# Reading the interface between a minibinder and bacterioferritin

The target, the bacterial iron-storage protein bacterioferritin: MGMPKASEEFIDMLNEALAEEMASIFQYMWDHILARGMESPAIAEKFKELAMTEMRHAYMLAERIDLLGGLPTTQIGEIKIGGDLRQMLRDNLELEYETIDLYRRLIKQAEKEEDYVTRRILEEILKDTEEHARDLQSILGQ

The starting design, an 89-residue minibinder: NEAAEKDAREDVETLSPFFKAVMHILRRFKAANGGKVSPSERRFLANTHLFLKVFVGDIVEELAGNPEIVNNARRVLSDFEKFIPEILQ

A model of the two together, with the target as the first chain:
Amino acid sequence: MGMPKASEEFIDMLNEALAEEMASIFQYMWDHILARGMESPAIAEKFKELAMTEMRHAYMLAERIDLLGGLPTTQIGEIKIGGDLRQMLRDNLELEYETIDLYRRLIKQAEKEEDYVTRRILEEILKDTEEHARDLQSILGQ
Amino acid sequence: NEAAEKDAREDVETLSPFFKAVMHILRRFKAANGGKVSPSERRFLANTHLFLKVFVGDIVEELAGNPEIVNNARRVLSDFEKFIPEILQ
């Protein structure tokens, strides 16, 4: 009896998440650079910390997609950079909300696939993503 | 200080596997695409190189007195920089 293969649909959904994690990396890294230029070291440092977490998420997804017999994407989701610091924070919060929604759908699909290891990975990432949204809300005063 | 060193070690422990995964993925795409790297993949490569230089530069600047961490961070960058001409060949 061999390992169950992931459906093509599930691989496509995981790659959508990988593309969004890549978008998050570049958006946070770019905003880190810009915030440093605005002499806002605490916010710049927060953006760097978030970018590093998104890199770990991307690595976890890419490794899992590869193990499931898929090909991890090199696509990058849509990026919004620039504006003032509050706009950067709002753009990142919006992306975190979209990502939360995506991971919830992915967890449902992992259950349908009976892929409990992937479900656990996605739940760990979702937990981090909710924490990111809470942190950004706090900085924005929401 | 000890908090900055802990943070930097965790950063290096994140950067290393991430960039190894990037290199592995790009090698697979190049092989699948008849030995060619697309314009979008070239931009992805350039952006990841830039940001790796920024993060390694920050570690070197902040932790100049800790050669172990600095050398580990520089190795991640060096490995990626050797990969660039290889993948673009």

The site on the target is mostly helical. Its hydrophobic surface includes Met22, Ile25, Phe26, Met29, Trp30, Met52, Met55 and Tyr59, bordered by the charged Arg36, Lys48, Arg56, Glu63 and Asp66 and by a loop spanning Gly70 to Ile76. The binder meets this surface with its first two helices.

Every structure and binding outcome here is a computed prediction, and none is a laboratory measurement. Each step makes one change to the binder, working from the best design so far.

## 1. p.Phe18Arg

If p.Phe18Arg is the only difference from the starting design, does predicted binding stay the same?

Prediction: No, it falls sharply.

Phe18, on the binder's first helix, rests against the target's Met22, Ile25, Met55 and Ala58. With arginine there, the binder cannot be placed reliably, so there are no new contacts to read. Burying a charge among those nonpolar side chains is probably costly. Phe18 stays.

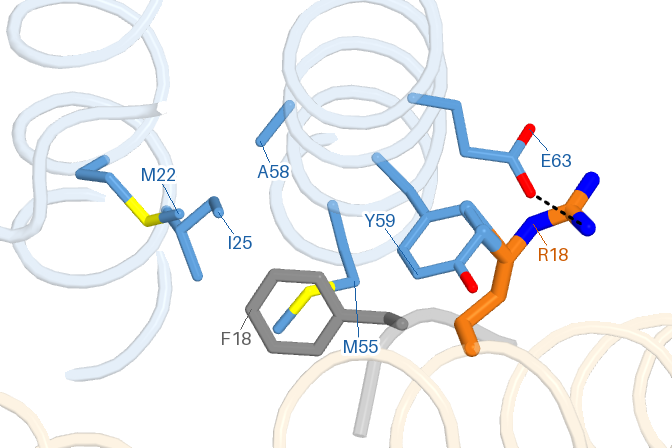
The p.Phe18Arg change, with the old side chain in gray, the new one in orange and target residues including Met22, Ile25, Met55 and Ala58 in blue. The close-ups each come from a single predicted structure, whose polar contacts are dashed; only those that persist from model to model count as bonds in the text.

## 2. p.Pro17Arg

Can p.Pro17Arg be expected to help the binder engage the target?

Prediction: Yes, it helps greatly.

The binder's Pro17 lies against the target's Tyr59. Arginine keeps that contact and adds a salt bridge to the target's Glu63. Nearby, binder Thr14 gains contact with target Met55 and Tyr59, although binder Asp11 loses its salt bridge to target Lys48. A positive charge plausibly suits this acidic edge, and removing proline may also steady the first helix. Arg17 is carried forward.

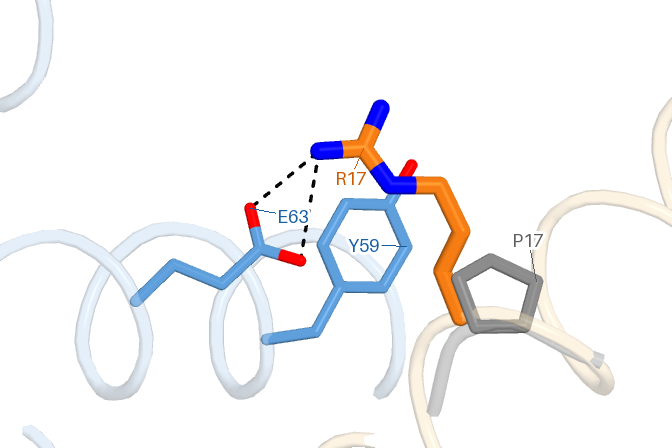
The p.Pro17Arg change beside the target's Tyr59 and Glu63.

## 3. p.Arg17Val

What does p.Arg17Val do to predicted affinity?

Prediction: It lowers it.

Valine still touches the target's Tyr59, but it is short and neutral, and the salt bridge to Glu63 disappears. Covering the tyrosine seems to be only part of this position's job. Arg17 stays.

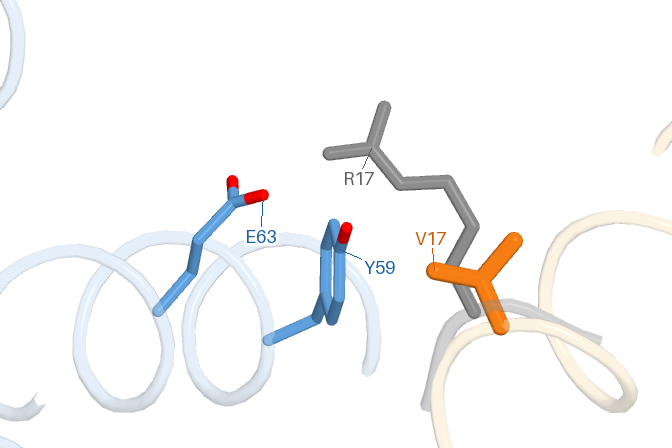
The p.Arg17Val change beside the target's Tyr59 and Glu63.

## 4. p.Leu15Asp

Where does p.Leu15Asp land relative to the best design so far?

Prediction: Far below it.

Leu15, on the binder's first helix, nestles against the target's Met52 and Met55, whereas aspartate hardly reaches either. Methionines offer a carboxylate little in return for the water it sheds, which likely adds to the cost of the lost packing. Leu15 stays.

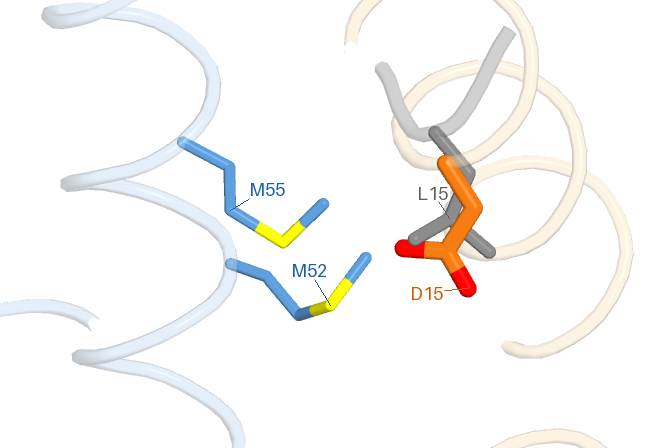
The p.Leu15Asp change with the target's Met52 and Met55.

## 5. p.His24Arg

With p.His24Arg as the only difference from the best design so far, does modelled binding hold steady?

Prediction: No, it decreases.

His24, on the binder's first helix, forms a hydrogen bond with the target's Asp66. Arginine turns this into a salt bridge, which looks favorable and does not explain the decline. Losses elsewhere may contribute: binder Thr14 leaves target Tyr59, and binder Thr48 leaves target Phe26. His24 stays.

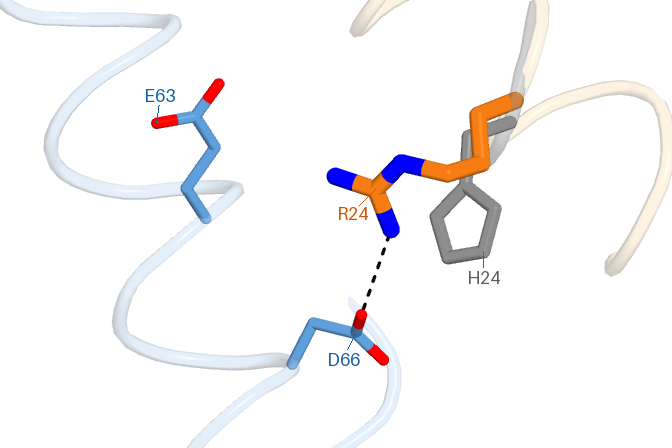
The p.His24Arg change near the target's Glu63 and Asp66.

## 6. p.Arg17Lys

Can p.Arg17Lys be regarded as a benefit to predicted binding?

Prediction: No, it makes little difference.

Like arginine, lysine lies along the target's Tyr59, but it forms no salt bridge with Glu63. That particular bond therefore appears dispensable, and a long, positive side chain near the acidic edge may be enough. With nothing gained, Arg17 stays.

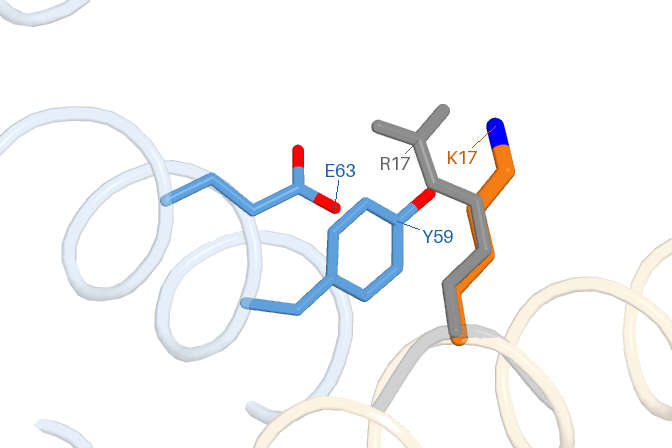
The p.Arg17Lys change beside the target's Tyr59 and Glu63.

## 7. p.Arg28Ile

How does p.Arg28Ile affect computed affinity?

Prediction: It lowers it.

From the binder's first helix, Arg28 forms a salt bridge with the target's Asp66, donates a hydrogen bond to the backbone of Gly70 and leans on Leu71. Isoleucine retains only the Leu71 contact, suggesting that arginine's polar tip matters here. Arg28 stays.

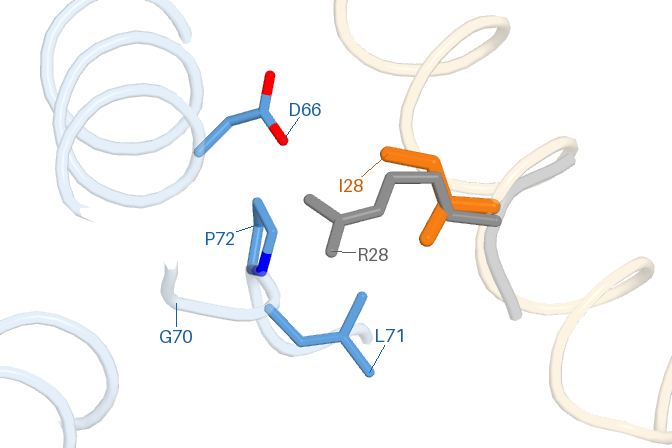
The p.Arg28Ile change with the target's Asp66, Gly70, Leu71 and Pro72.

## 8. p.Arg17Phe

Where does p.Arg17Phe rank against the best design so far?

Prediction: Below it.

Phenylalanine keeps the contact with the target's Tyr59 but cannot pair with Glu63. Both neutral replacements now trail arginine while lysine matches it, so charge seems more valuable here than hydrophobic bulk. Arg17 stays.

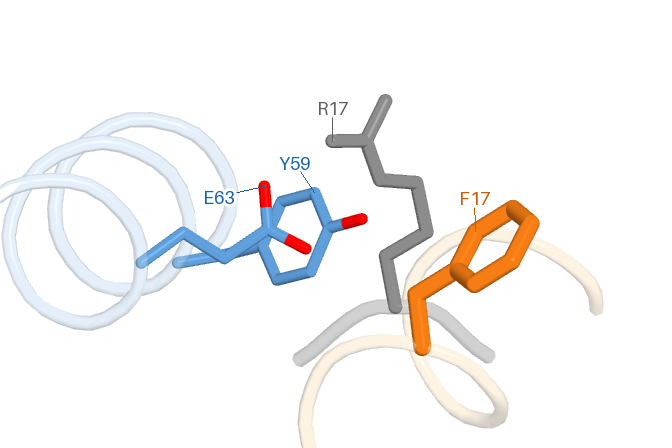
The p.Arg17Phe change beside the target's Tyr59 and Glu63.

## 9. p.Arg28Phe

If p.Arg28Phe is the only change, does predicted binding remain the same?

Prediction: No, it decreases.

The ring rests on the target's Leu71, but the bonds to Asp66 and Gly70 are gone. The second helix also shifts its contacts, with binder Phe51 leaving target Phe26 and Trp30. As with isoleucine, nonpolar contact apparently cannot replace the polar links. Arg28 stays.

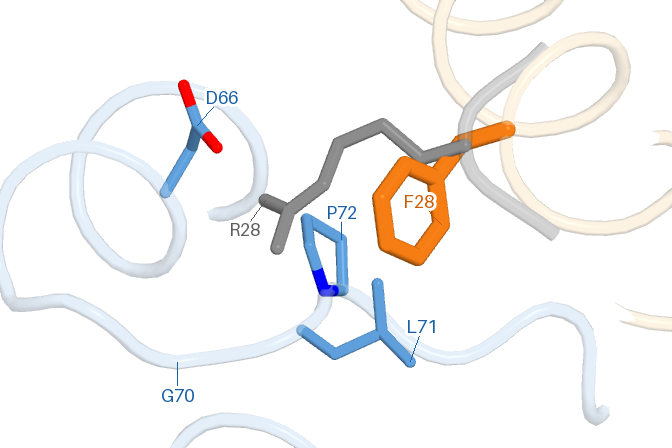
The p.Arg28Phe change with the target's Asp66, Gly70, Leu71 and Pro72.

## 10. p.Phe18Asn

Is p.Phe18Asn expected to benefit engagement of the target?

Prediction: No, it is strongly detrimental.

Asparagine gives up the target's Met22, Ile25, Met55 and Ala58 and touches Tyr59 instead. Binder Thr14 also loses its hold on target Met52, Met55 and Arg56. A small polar residue probably cannot anchor the helix in this hydrophobic patch. Phe18 stays.

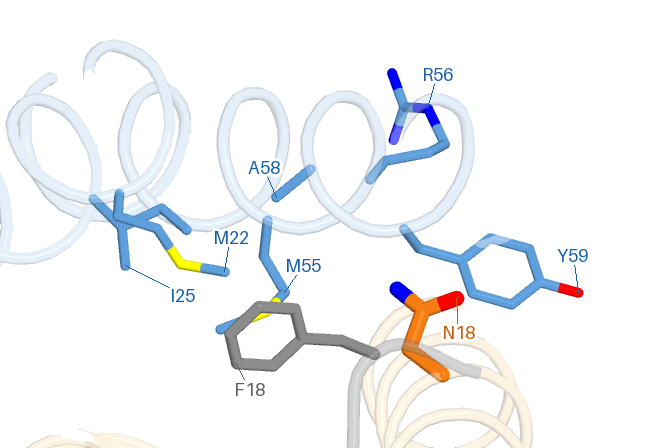
The p.Phe18Asn change with target residues including Met22, Ile25, Met55, Ala58 and Tyr59.

## 11. p.Asp58Gln

What does p.Asp58Gln do to modelled affinity?

Prediction: It leaves it about the same.

Asp58, on the binder's second helix, forms salt bridges with the target's Arg36 and Lys48. Glutamine trades them for a hydrogen bond to the target's His32. Either the new bond compensates or the bridges add little, as is common where water competes for the charges. Asp58 stays.

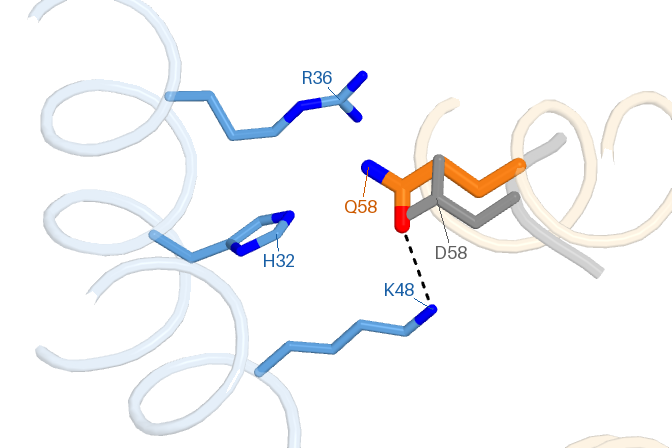
The p.Asp58Gln change near the target's His32, Arg36 and Lys48.

## 12. p.Leu15Ile

Where does p.Leu15Ile stand next to the best design so far?

Prediction: On par with it.

Isoleucine meets the target's Met52 and Met55 just as leucine does. The two are alike in size and hydrophobicity, and flexible methionines can presumably accommodate either shape. Leu15 stays.

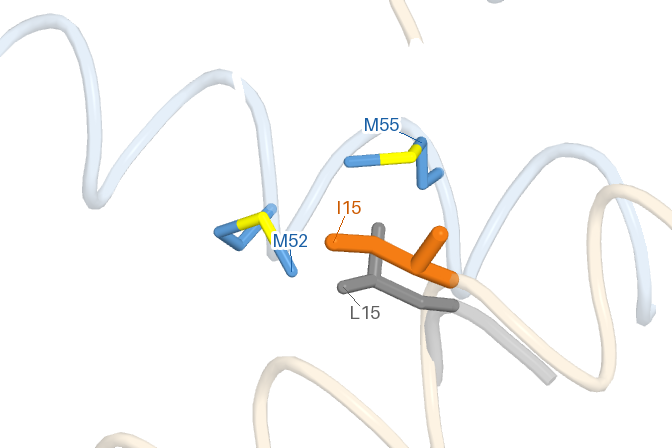
The p.Leu15Ile change with the target's Met52 and Met55.

## 13. p.Phe18Ile

With p.Phe18Ile alone, does computed binding stay level?

Prediction: No, it decreases.

Isoleucine keeps the target's Met55 and picks up Tyr59, but loses Met22, Ile25 and Ala58. The salt bridge between binder Arg17 and target Glu63 also goes. The penalty is milder than with arginine or asparagine, suggesting that hydrophobicity helps but the ring's reach matters too. Phe18 stays.

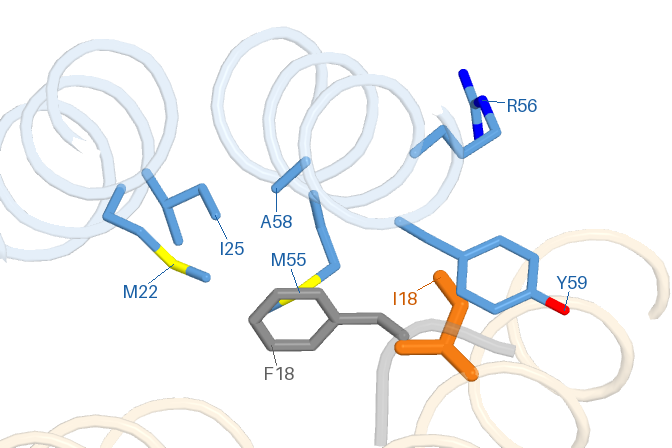
The p.Phe18Ile change with target residues including Met22, Ile25, Met55, Ala58 and Tyr59.

## 14. p.Leu15Arg

Can p.Leu15Arg be counted as a gain in predicted binding?

Prediction: No, it is a large loss.

Arginine still lies against the target's Met52 and Met55, so its partners alone do not explain the result. Since charges of either sign fare badly here while isoleucine is tolerated, the likely problem is a charged group in nonpolar surroundings. Leu15 stays.

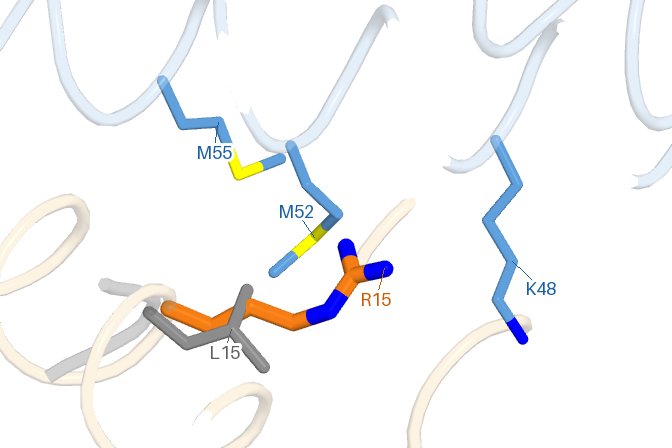
The p.Leu15Arg change with the target's Lys48, Met52 and Met55.

## 15. p.Thr14Lys

What effect does p.Thr14Lys have on predicted affinity?

Prediction: It lowers it greatly.

Thr14, on the binder's first helix, fits among the target's Met52, Met55, Arg56 and Tyr59. Lysine only grazes the methionines and the tyrosine. It may be too long for the space, or repelled by the target's Arg56, and this change cannot separate the two explanations. Thr14 stays.

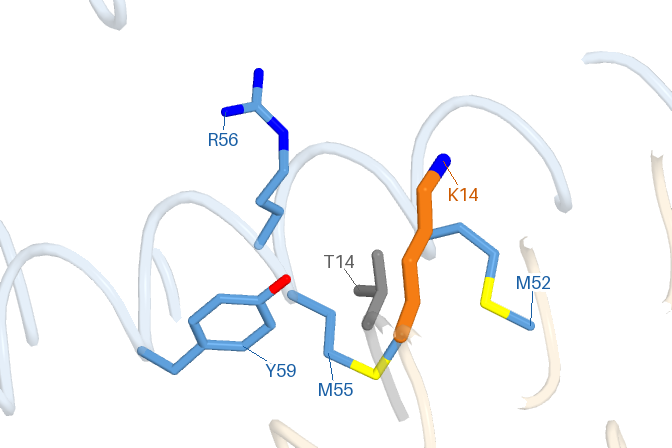
The p.Thr14Lys change with the target's Met52, Met55, Arg56 and Tyr59.

## 16. p.Phe29Ala

Where does p.Phe29Ala land relative to the best design so far?

Prediction: Above it.

Phe29, on the binder's first helix, contacts the target's loop at Leu71, Thr73 and Thr74, while alanine merely brushes Thr74. The contacts do not explain the gain, though the ring may crowd the loop. Ala29 is carried forward alongside Arg17.

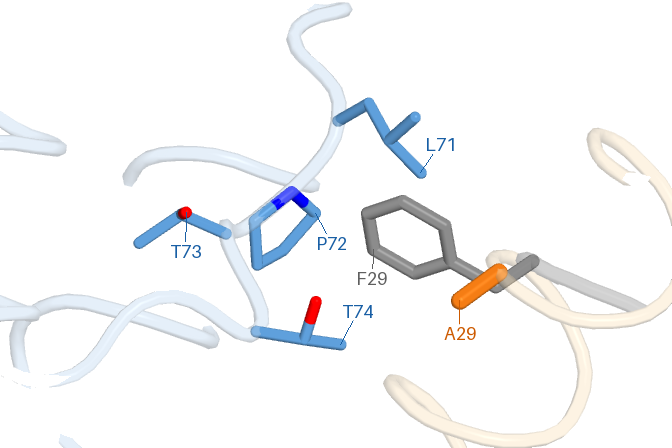
The p.Phe29Ala change beside the target's Leu71, Pro72, Thr73 and Thr74.

## 17. p.Ala29Thr

If p.Ala29Thr is the only difference from the best design so far, does predicted binding remain the same?

Prediction: Yes, it stays about the same.

Where alanine skims the target's Thr74, threonine settles against Leu71. The added contact brings no clear benefit, which suggests that either small side chain suits this position. Ala29 stays.

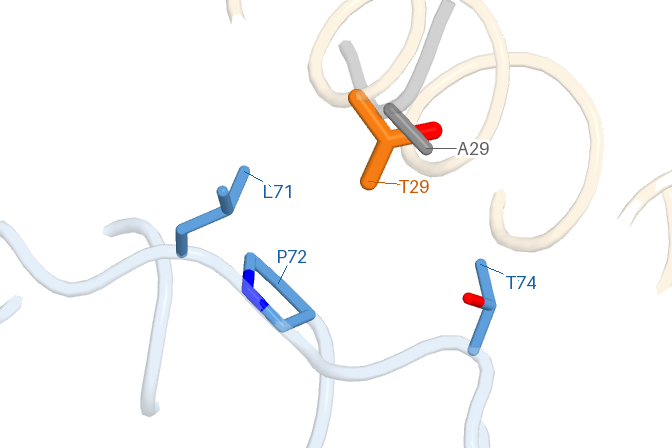
The p.Ala29Thr change beside the target's Leu71, Pro72 and Thr74.

## 18. p.Phe51Ala

Can p.Phe51Ala be expected to improve engagement of the target?

Prediction: Yes, it is beneficial.

Phe51, on the binder's second helix, touches the target's Phe26, Met29 and Trp30, and alanine keeps only Phe26. Elsewhere, binder Leu50 reaches target Met29, binder Phe44 reaches target Thr74, and binder Thr14 gains a hydrogen bond to target Arg56 while leaving Met55. Binder Asp58 loses its salt bridge to target Lys48. Removing the ring may let the helices seat more comfortably. Ala51 is carried forward.

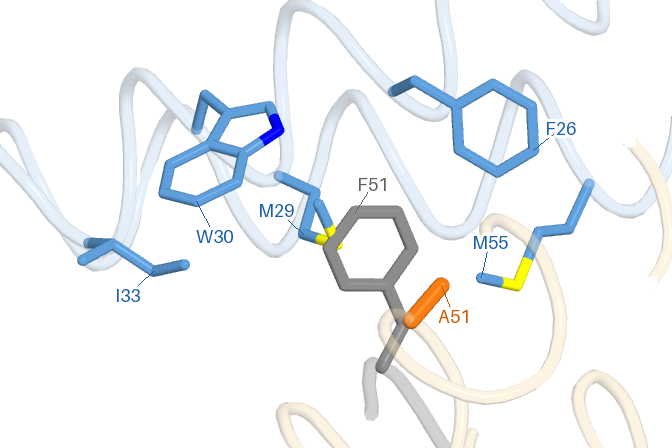
The p.Phe51Ala change with target residues including Phe26, Met29 and Trp30.

## The final design and what the target wants

The best design overall combines p.Pro17Arg, p.Phe29Ala and p.Phe51Ala. It ranks far above the start in predicted binding, and its interface is modelled with confidence.

Its sequence: NEAAEKDAREDVETLSRFFKAVMHILRRAKAANGGKVSPSERRFLANTHLALKVFVGDIVEELAGNPEIVNNARRVLSDFEKFIPEILQ

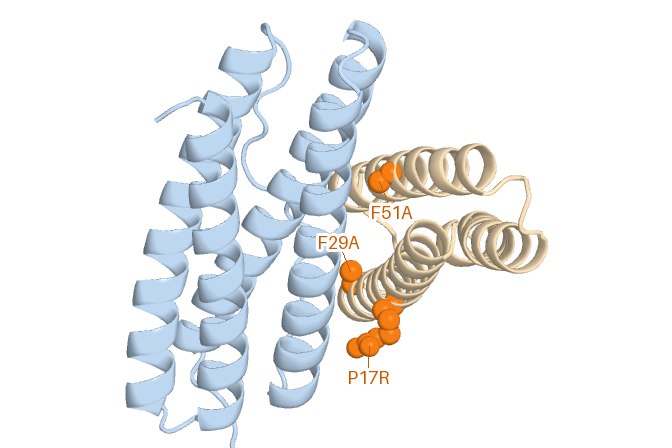
The whole final complex, with the target in pale blue, the binder in pale orange and the side chains that differ from the start as orange spheres.

The predictions favor an uncharged core on the binder's first helix: compact threonine at 14, leucine or isoleucine at 15 against the target's Met52 and Met55, and phenylalanine at 18 reaching the target's Met22 and Ile25. Toward the target's acidic Glu63 and Asp66, they favor arginine or lysine at binder position 17, histidine over arginine at 24, and arginine at 28.

At binder positions 29 and 51, they favor small side chains over phenylalanine, with alanine or threonine at the first and alanine at the second. Binder position 58 accepts aspartate or glutamine. The binder's Phe44, Leu50, Val54 and Phe55 cover more of the target's hydrophobic surface in the model, though no step tests them.

For predicted binding, the choices to avoid most are lysine at binder position 14, charge at 15, a polar or charged residue at 18 and proline at 17. Hydrophobic replacements at 17 and 28, or a smaller hydrophobe at 18, carry a lesser but clear cost.